The target is an ImmA/IrrE family metallo-endopeptidase from Kocuria rhizophila, or possibly one domain of it.

Target sequence: MHEPFDPWQWAADHGTPIRQARLEHARGYTDGHTIWLDDAHTAAEARCTLTHEIVHLCNGHRTHQPPKEEWRVRAATARLLIPDVTWIRDWPGTVWELADELDVTPEVIRDRVRVWERTRT

Starting binder, a 72-residue minibinder: MKPLEKMTKNELAILLSKAYIGFLAGNEKKYSKEEAIEAIKIFLKKLKKDPEISNKRAEIFAKELAKILKKQ

The site spans the target's N-terminal loop (Glu3 to Asp6) and helical stretches bearing Trp10, Asp13, His14, Val55, Cys58, Asn59 and Leu80. Nothing here is measured: every structure and outcome is a computer prediction. Changes are always to the binder, and each mutant is built on the running best, initially the starting design.

## Mutant 1

Problem: Do Ile14Leu and Arg57Leu help or hurt?

Solution: They hurt predicted binding. In the starting design, Ile14 in helix 1 rests on the target's His14, while Arg57 in helix 3 forms a salt bridge with its Asp13. Leucine cannot make that bridge, a possible cause, but the mutant has no reliable placement to inspect.

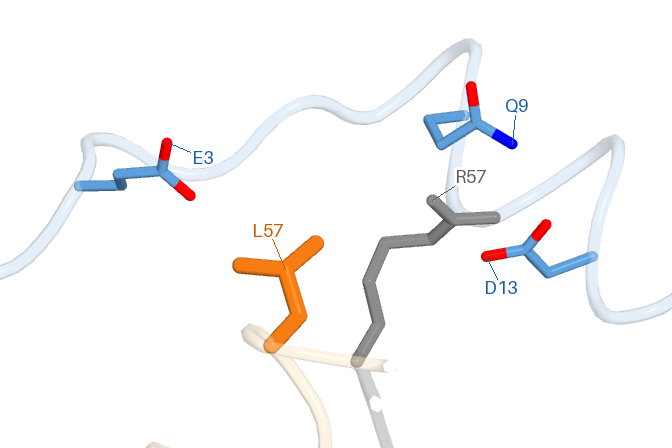
Arg57Leu, old side chain gray and new orange, with the target's Glu3, Gln9 and Asp13 in blue. Each close-up shows one of several predicted models, with close polar atoms joined by dashes; only those that persist from model to model count as bonds in the text.

## Mutant 2

Problem: Tell me whether Ile14Asn, Ala25Ser and Arg57Gln leave binding better or worse.

Solution: Far better, by prediction. Asn14 adds hydrogen bonds to the target's Asp13 backbone and His14. In helix 1, Ser25 hydrogen-bonds to the target's Asn59, which alanine only grazed. Gln57 trades the salt bridge for contact with the target's Phe5 and a hydrogen bond to its Asp6 backbone. Neutral polar groups seem to suit these spots, though the credit cannot be divided. This becomes the running best.

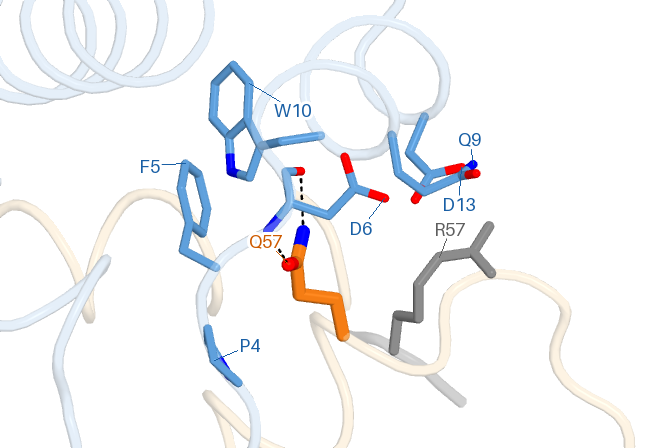
Arg57Gln beside the target's Phe5, Asp6, Gln9 and Asp13.

## Mutant 3

Problem: My colleague thinks Gln57Lys with Glu64Asp binds more poorly than the running best. Is that true?

Solution: Yes, far more poorly in the prediction. The binder adopts a different pose, with Lys57 pairing with the target's Asp100 and Asp64, in helix 3, with its Arg110. These salt bridges apparently do not make up for the original fit.

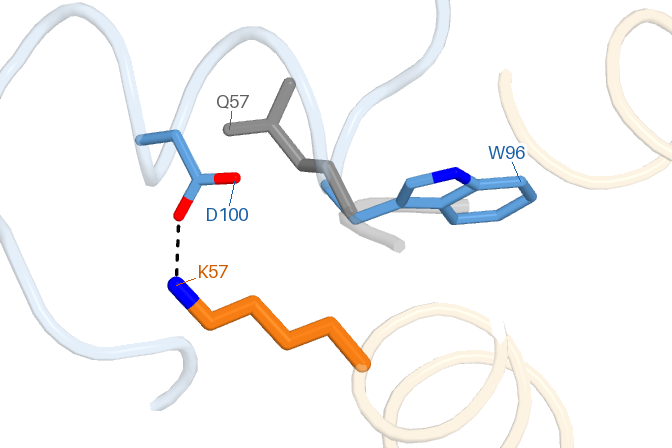
Gln57Lys near the target's Trp96 and Asp100, with the old binder laid onto the new pose.

## Mutant 4

Problem: Is Lys30His with Gln57Lys an improvement or a regression?

Solution: A large predicted regression. His30, in a loop, gains a hydrogen bond to the target's Asn59 backbone. Lys57, however, only brushes the target's Asp6, losing glutamine's hydrogen bond and packing. Both Lys57 mutants fare badly, which casts suspicion on that change.

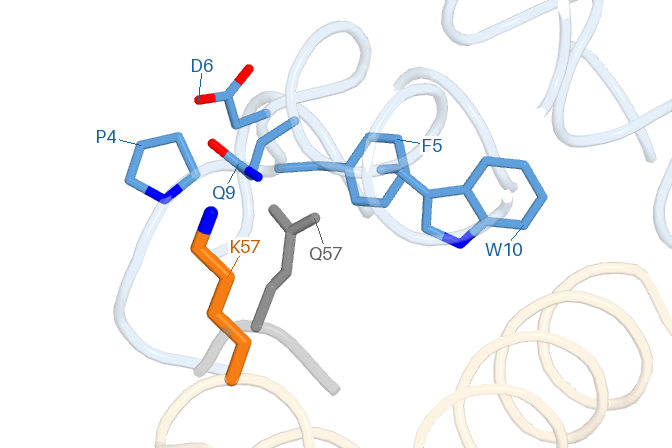
Gln57Lys beside the target's Phe5, Asp6 and Trp10.

## Mutant 5

Problem: Does Ser17Asp with Leu24Asn make a tighter or a looser binder?

Solution: Much looser, as modelled, with no dependable pose. In helix 1, Ser17 hydrogen-bonds to the target's Trp10, and Leu24 nestles against its Ala76, Arg79 and Leu80. A charge beside the tryptophan and an amide on that largely nonpolar patch could each be costly.

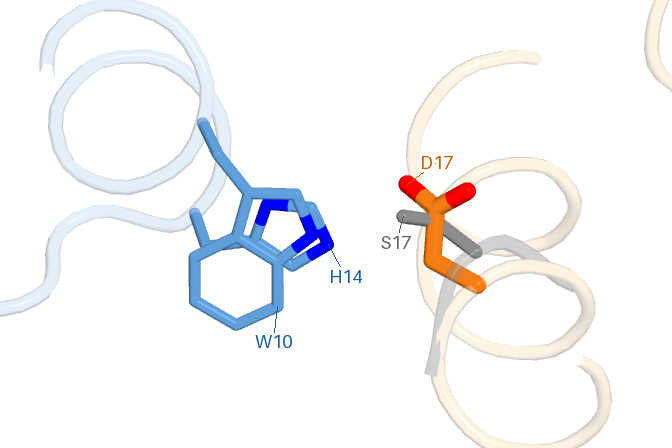
Ser17Asp overlaid on the earlier pose, near the target's Trp10 and His14.

## Mutant 6

Problem: Do Ser17Ala and Lys18Glu help or hurt?

Solution: They hurt predicted binding badly, leaving the pose uncertain. Alanine lacks the hydroxyl that bonds to the target's Trp10. Glutamate shortens the side chain and reverses the charge where Lys18, in helix 1, lies along the target's Trp10, His14 and Cys58. Either may be responsible.

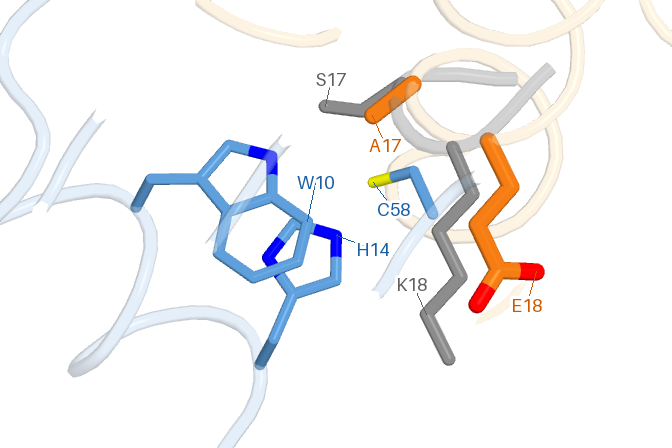
Lys18Glu and Ser17Ala overlaid on the earlier pose, near the target's Trp10, His14 and Cys58.

## Mutant 7

Problem: Tell me whether Lys18Phe and Phe61Leu leave binding better or worse.

Solution: Far better, by prediction. Phe18 keeps the target's Trp10 and Cys58 as partners, exchanging its His14 for its Leu57. In helix 3, Leu61 holds the target's Phe5 but lets go of its Leu80. The binder's Gln57 now also reaches the target's Gln9 and Trp10, and its Asn55 bonds to the Asp13 backbone, suggesting that helix 3 seats more closely. This becomes the running best.

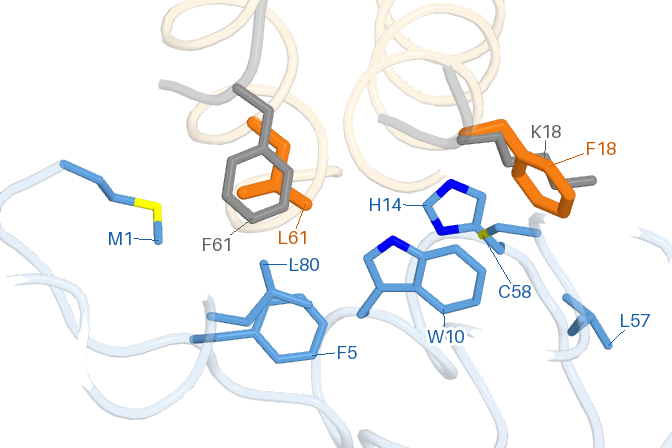
Lys18Phe and Phe61Leu with the target's Phe5, Trp10, Leu57, Cys58 and Leu80.

## Mutant 8

Problem: My colleague expects Ser17Val, Gln57Arg and Glu64Phe together to weaken binding. Do you agree?

Solution: Yes, predicted binding is far weaker, and no convincing pose emerges. The changes remove three side chains from hydrogen-bonding positions: Ser17 at the target's Trp10, Gln57 at its Asp6 backbone and Glu64 at its Met1 backbone. Their separate costs are unknown.

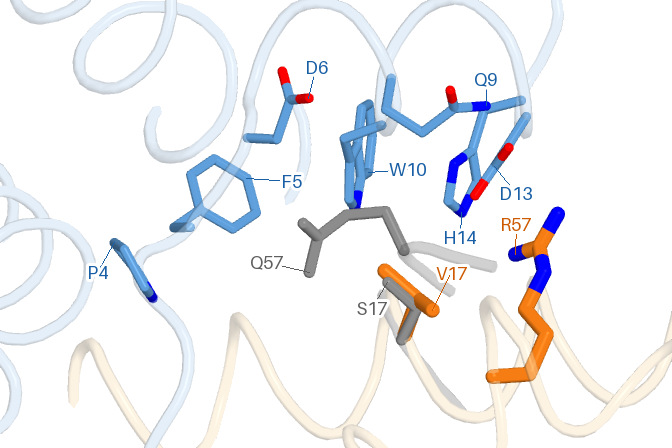
Gln57Arg and Ser17Val overlaid on the earlier pose, near the target's Asp6, Trp10 and Asp13.

## Mutant 9

Problem: Is Gly22Leu with Lys56Leu an improvement or a regression?

Solution: A large predicted regression, without a trustworthy pose. Gly22 in helix 1 only skims the target's Cys58 and Asn59, and Lys56 in helix 3 its Asp13. Leucine might crowd the space beside glycine, but such faint contacts explain little.

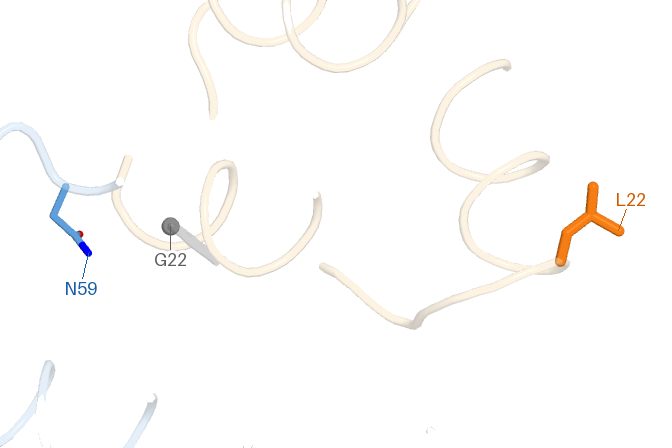
Gly22Leu overlaid on the earlier pose, near the target's Asn59.

## Mutant 10

Problem: Does Phe18Lys with Lys30Met make a tighter or a looser binder?

Solution: Tighter, as modelled. Lys18 regains the target's His14 in place of its Leu57. Met30 settles onto the target's Asn59 and Gly60, which lysine scarcely reached, perhaps because an uncharged chain is easier to bury. Evidently position 18 need not be aromatic. This becomes the running best, retaining Leu61.

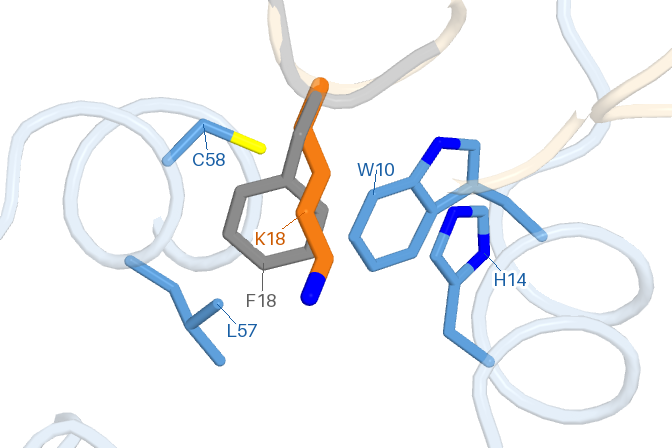
Phe18Lys with the target's Trp10, His14, Leu57 and Cys58.

## Mutant 11

Problem: Do Asn27Leu and Ile60Lys help or hurt?

Solution: They hurt predicted binding greatly. Loop residue 27 gives up its hydrogen bond to the target's Asn59 for packing against Asn59, Glu69 and Arg72, polar company for a leucine. Lys60 in helix 3 gains a salt bridge with the target's Glu3, but the binder's Asn55 and Gln57 lose some of their hold, which may outweigh it.

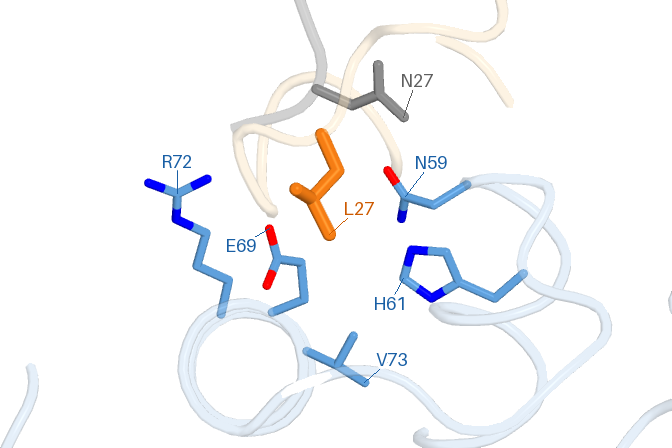
Asn27Leu with the target's Asn59, Glu69 and Arg72.

## Mutant 12

Problem: Tell me whether Asn14Gln and Ile21Ala leave binding better or worse.

Solution: Far worse, by prediction, and the placement is unreliable. Ile21 in helix 1 fills the space among the target's Trp10, Val55, Cys58 and Leu80, where alanine would probably leave a gap. Glutamine's extra length may also upset the bonds to the target's Asp13 and His14.

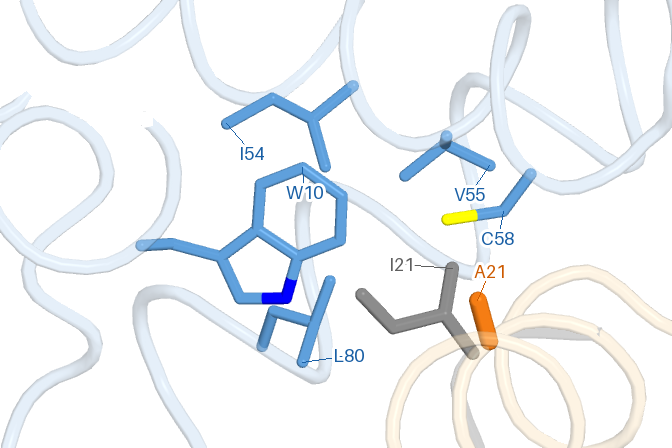
Ile21Ala overlaid on the earlier pose, among the target's Trp10, Val55, Cys58 and Leu80.

## Mutant 13

Problem: Is my colleague right that Leu24Tyr with Gln57Phe binds more poorly?

Solution: Yes, far more poorly in the prediction, with no credible pose. Tyrosine may be too bulky for Leu24's spot by the target's Ala76 and Leu80, and phenylalanine cannot supply glutamine's hydrogen bond to the target's Asp6 backbone.

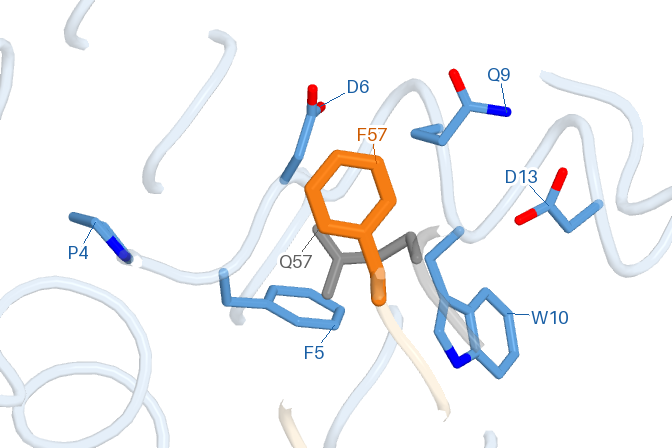
Gln57Phe beside the target's Phe5, Asp6, Gln9 and Trp10.

## Mutant 14

Problem: Is Lys18Arg with Ile21Gln an improvement or a regression?

Solution: A large predicted regression, and the pose is in doubt. Arginine keeps the charge beside the target's Trp10 and His14, though with a broader tip. Glutamine is the likelier culprit, putting a polar group into Ile21's hydrophobic pocket, but neither change is tested alone.

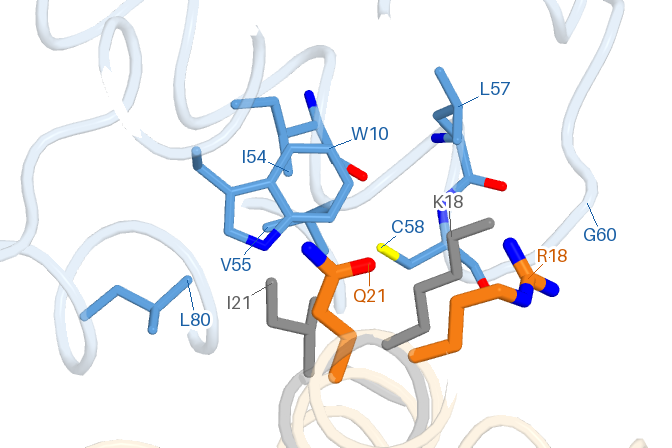
Ile21Gln and Lys18Arg overlaid on the earlier pose, near the target's Trp10, Val55, Cys58 and Leu80.

## Mutant 15

Problem: Do Tyr20Lys, Ile21Leu and Tyr31Leu make a tighter or a looser binder?

Solution: Much looser, as modelled, with no firm placement. Tyr20 in helix 1 leans on the target's Leu80, and Tyr31, in a loop, hydrogen-bonds to its Cys58 backbone. Losing both tyrosines could suffice, so leucine's fit in the Ile21 pocket remains unsettled.

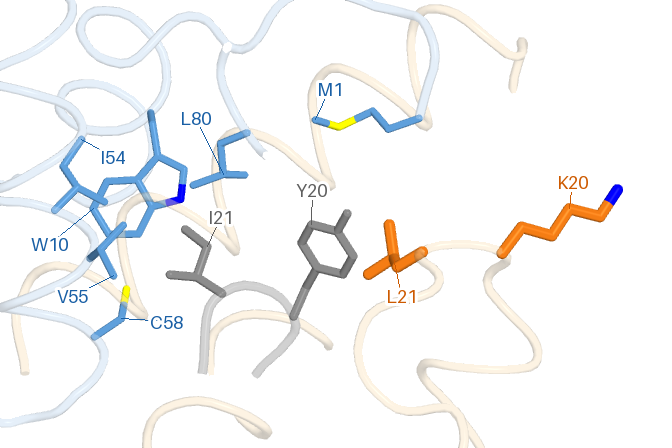
Ile21Leu and Tyr20Lys overlaid on the earlier pose, near the target's Trp10, Val55 and Leu80.

## Mutant 16

Problem: Do Gly22Asp and Glu64Arg help or hurt?

Solution: They hurt predicted binding. Asp22 hydrogen-bonds to the target's Asn59, and Arg64 to its Glu3 and Leu80 backbones, where the old residues did little. Yet the binder's Met30 and Tyr31 lose their contacts around the target's Cys58 to Gly60, so the additions may displace that loop.

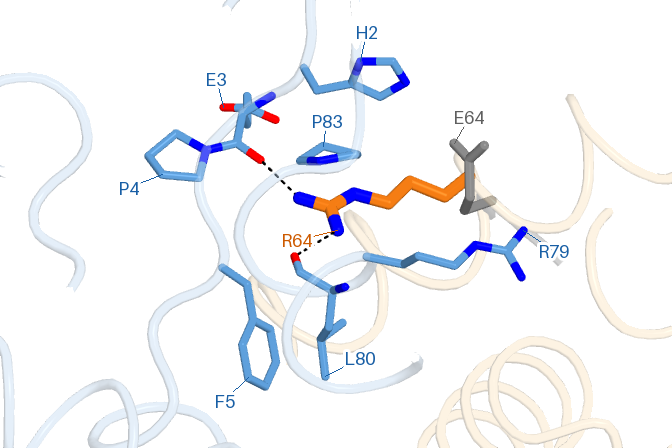
Glu64Arg with the target's His2, Glu3, Leu80 and Pro83.

## Mutant 17

Problem: Tell me whether Lys18Met, Met30Tyr and Lys56Asn leave binding better or worse.

Solution: Far worse, by prediction. Met18 keeps lysine's partners, but Tyr30 holds only the target's Gly60, and Asn56 makes no lasting contact. The binder's Tyr31 and Asn55 also lose their hydrogen bonds to the target's Cys58 and Asp13 backbones, plausibly loosening both edges of the interface.

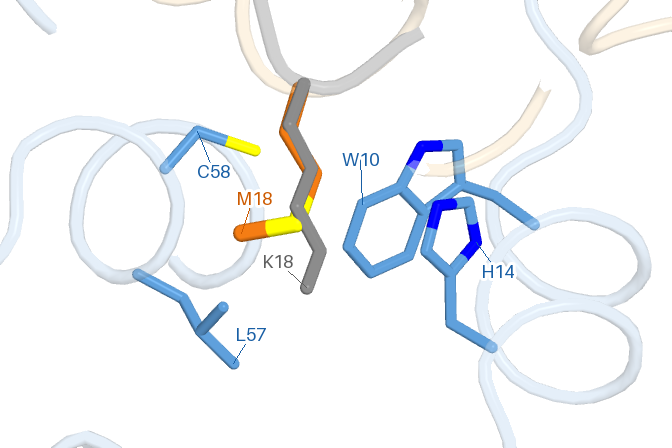
Lys18Met with the target's Trp10, His14, Leu57 and Cys58.

## What the target wants

The overall best is mutant 10, carrying Ile14Asn, Ala25Ser, Lys30Met, Arg57Gln and Phe61Leu. It is predicted to bind far better than the starting design, with a confidently modelled interface.

Final sequence: MKPLEKMTKNELANLLSKAYIGFLSGNEKMYSKEEAIEAIKIFLKKLKKDPEISNKQAEILAKELAKILKKQ

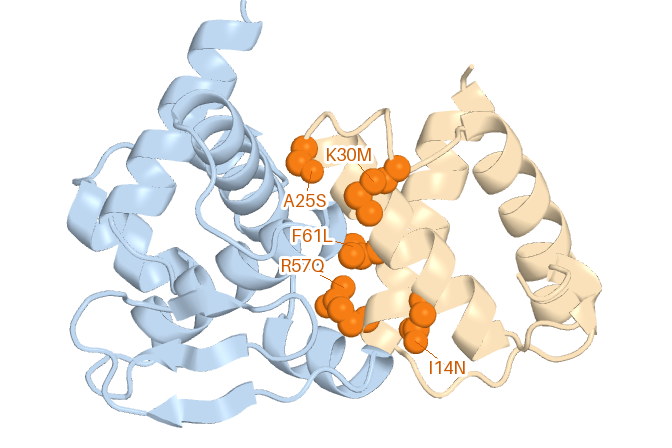
The final complex, target pale blue and binder pale orange, with side chains that differ from the start as orange spheres.

Since every mutant combines changes, preferences at single positions are inferences. The predictions favor a hydrophobic core: the binder's Ile21 among the target's Trp10, Val55, Cys58 and Leu80, with Tyr20 and Leu24 against Leu80 and Leu61 against Phe5. Binder position 18 accommodates lysine or phenylalanine over Trp10 and Cys58.

Around this core, they favor neutral hydrogen-bonding side chains. The binder's Asn14 and Asn55 engage the target's Asp13, Ser17 its Trp10, Gln57 its Asp6 backbone, Ser25 and Asn27 its Asn59, and Tyr31 its Cys58 backbone, with Met30 packed over Asn59 and Gly60.

They disfavor mutants that shrink binder residue 21, make 21 or 24 polar, replace Ser17 or Gln57, or enlarge Gly22, as well as new salt bridges won at the expense of established contacts.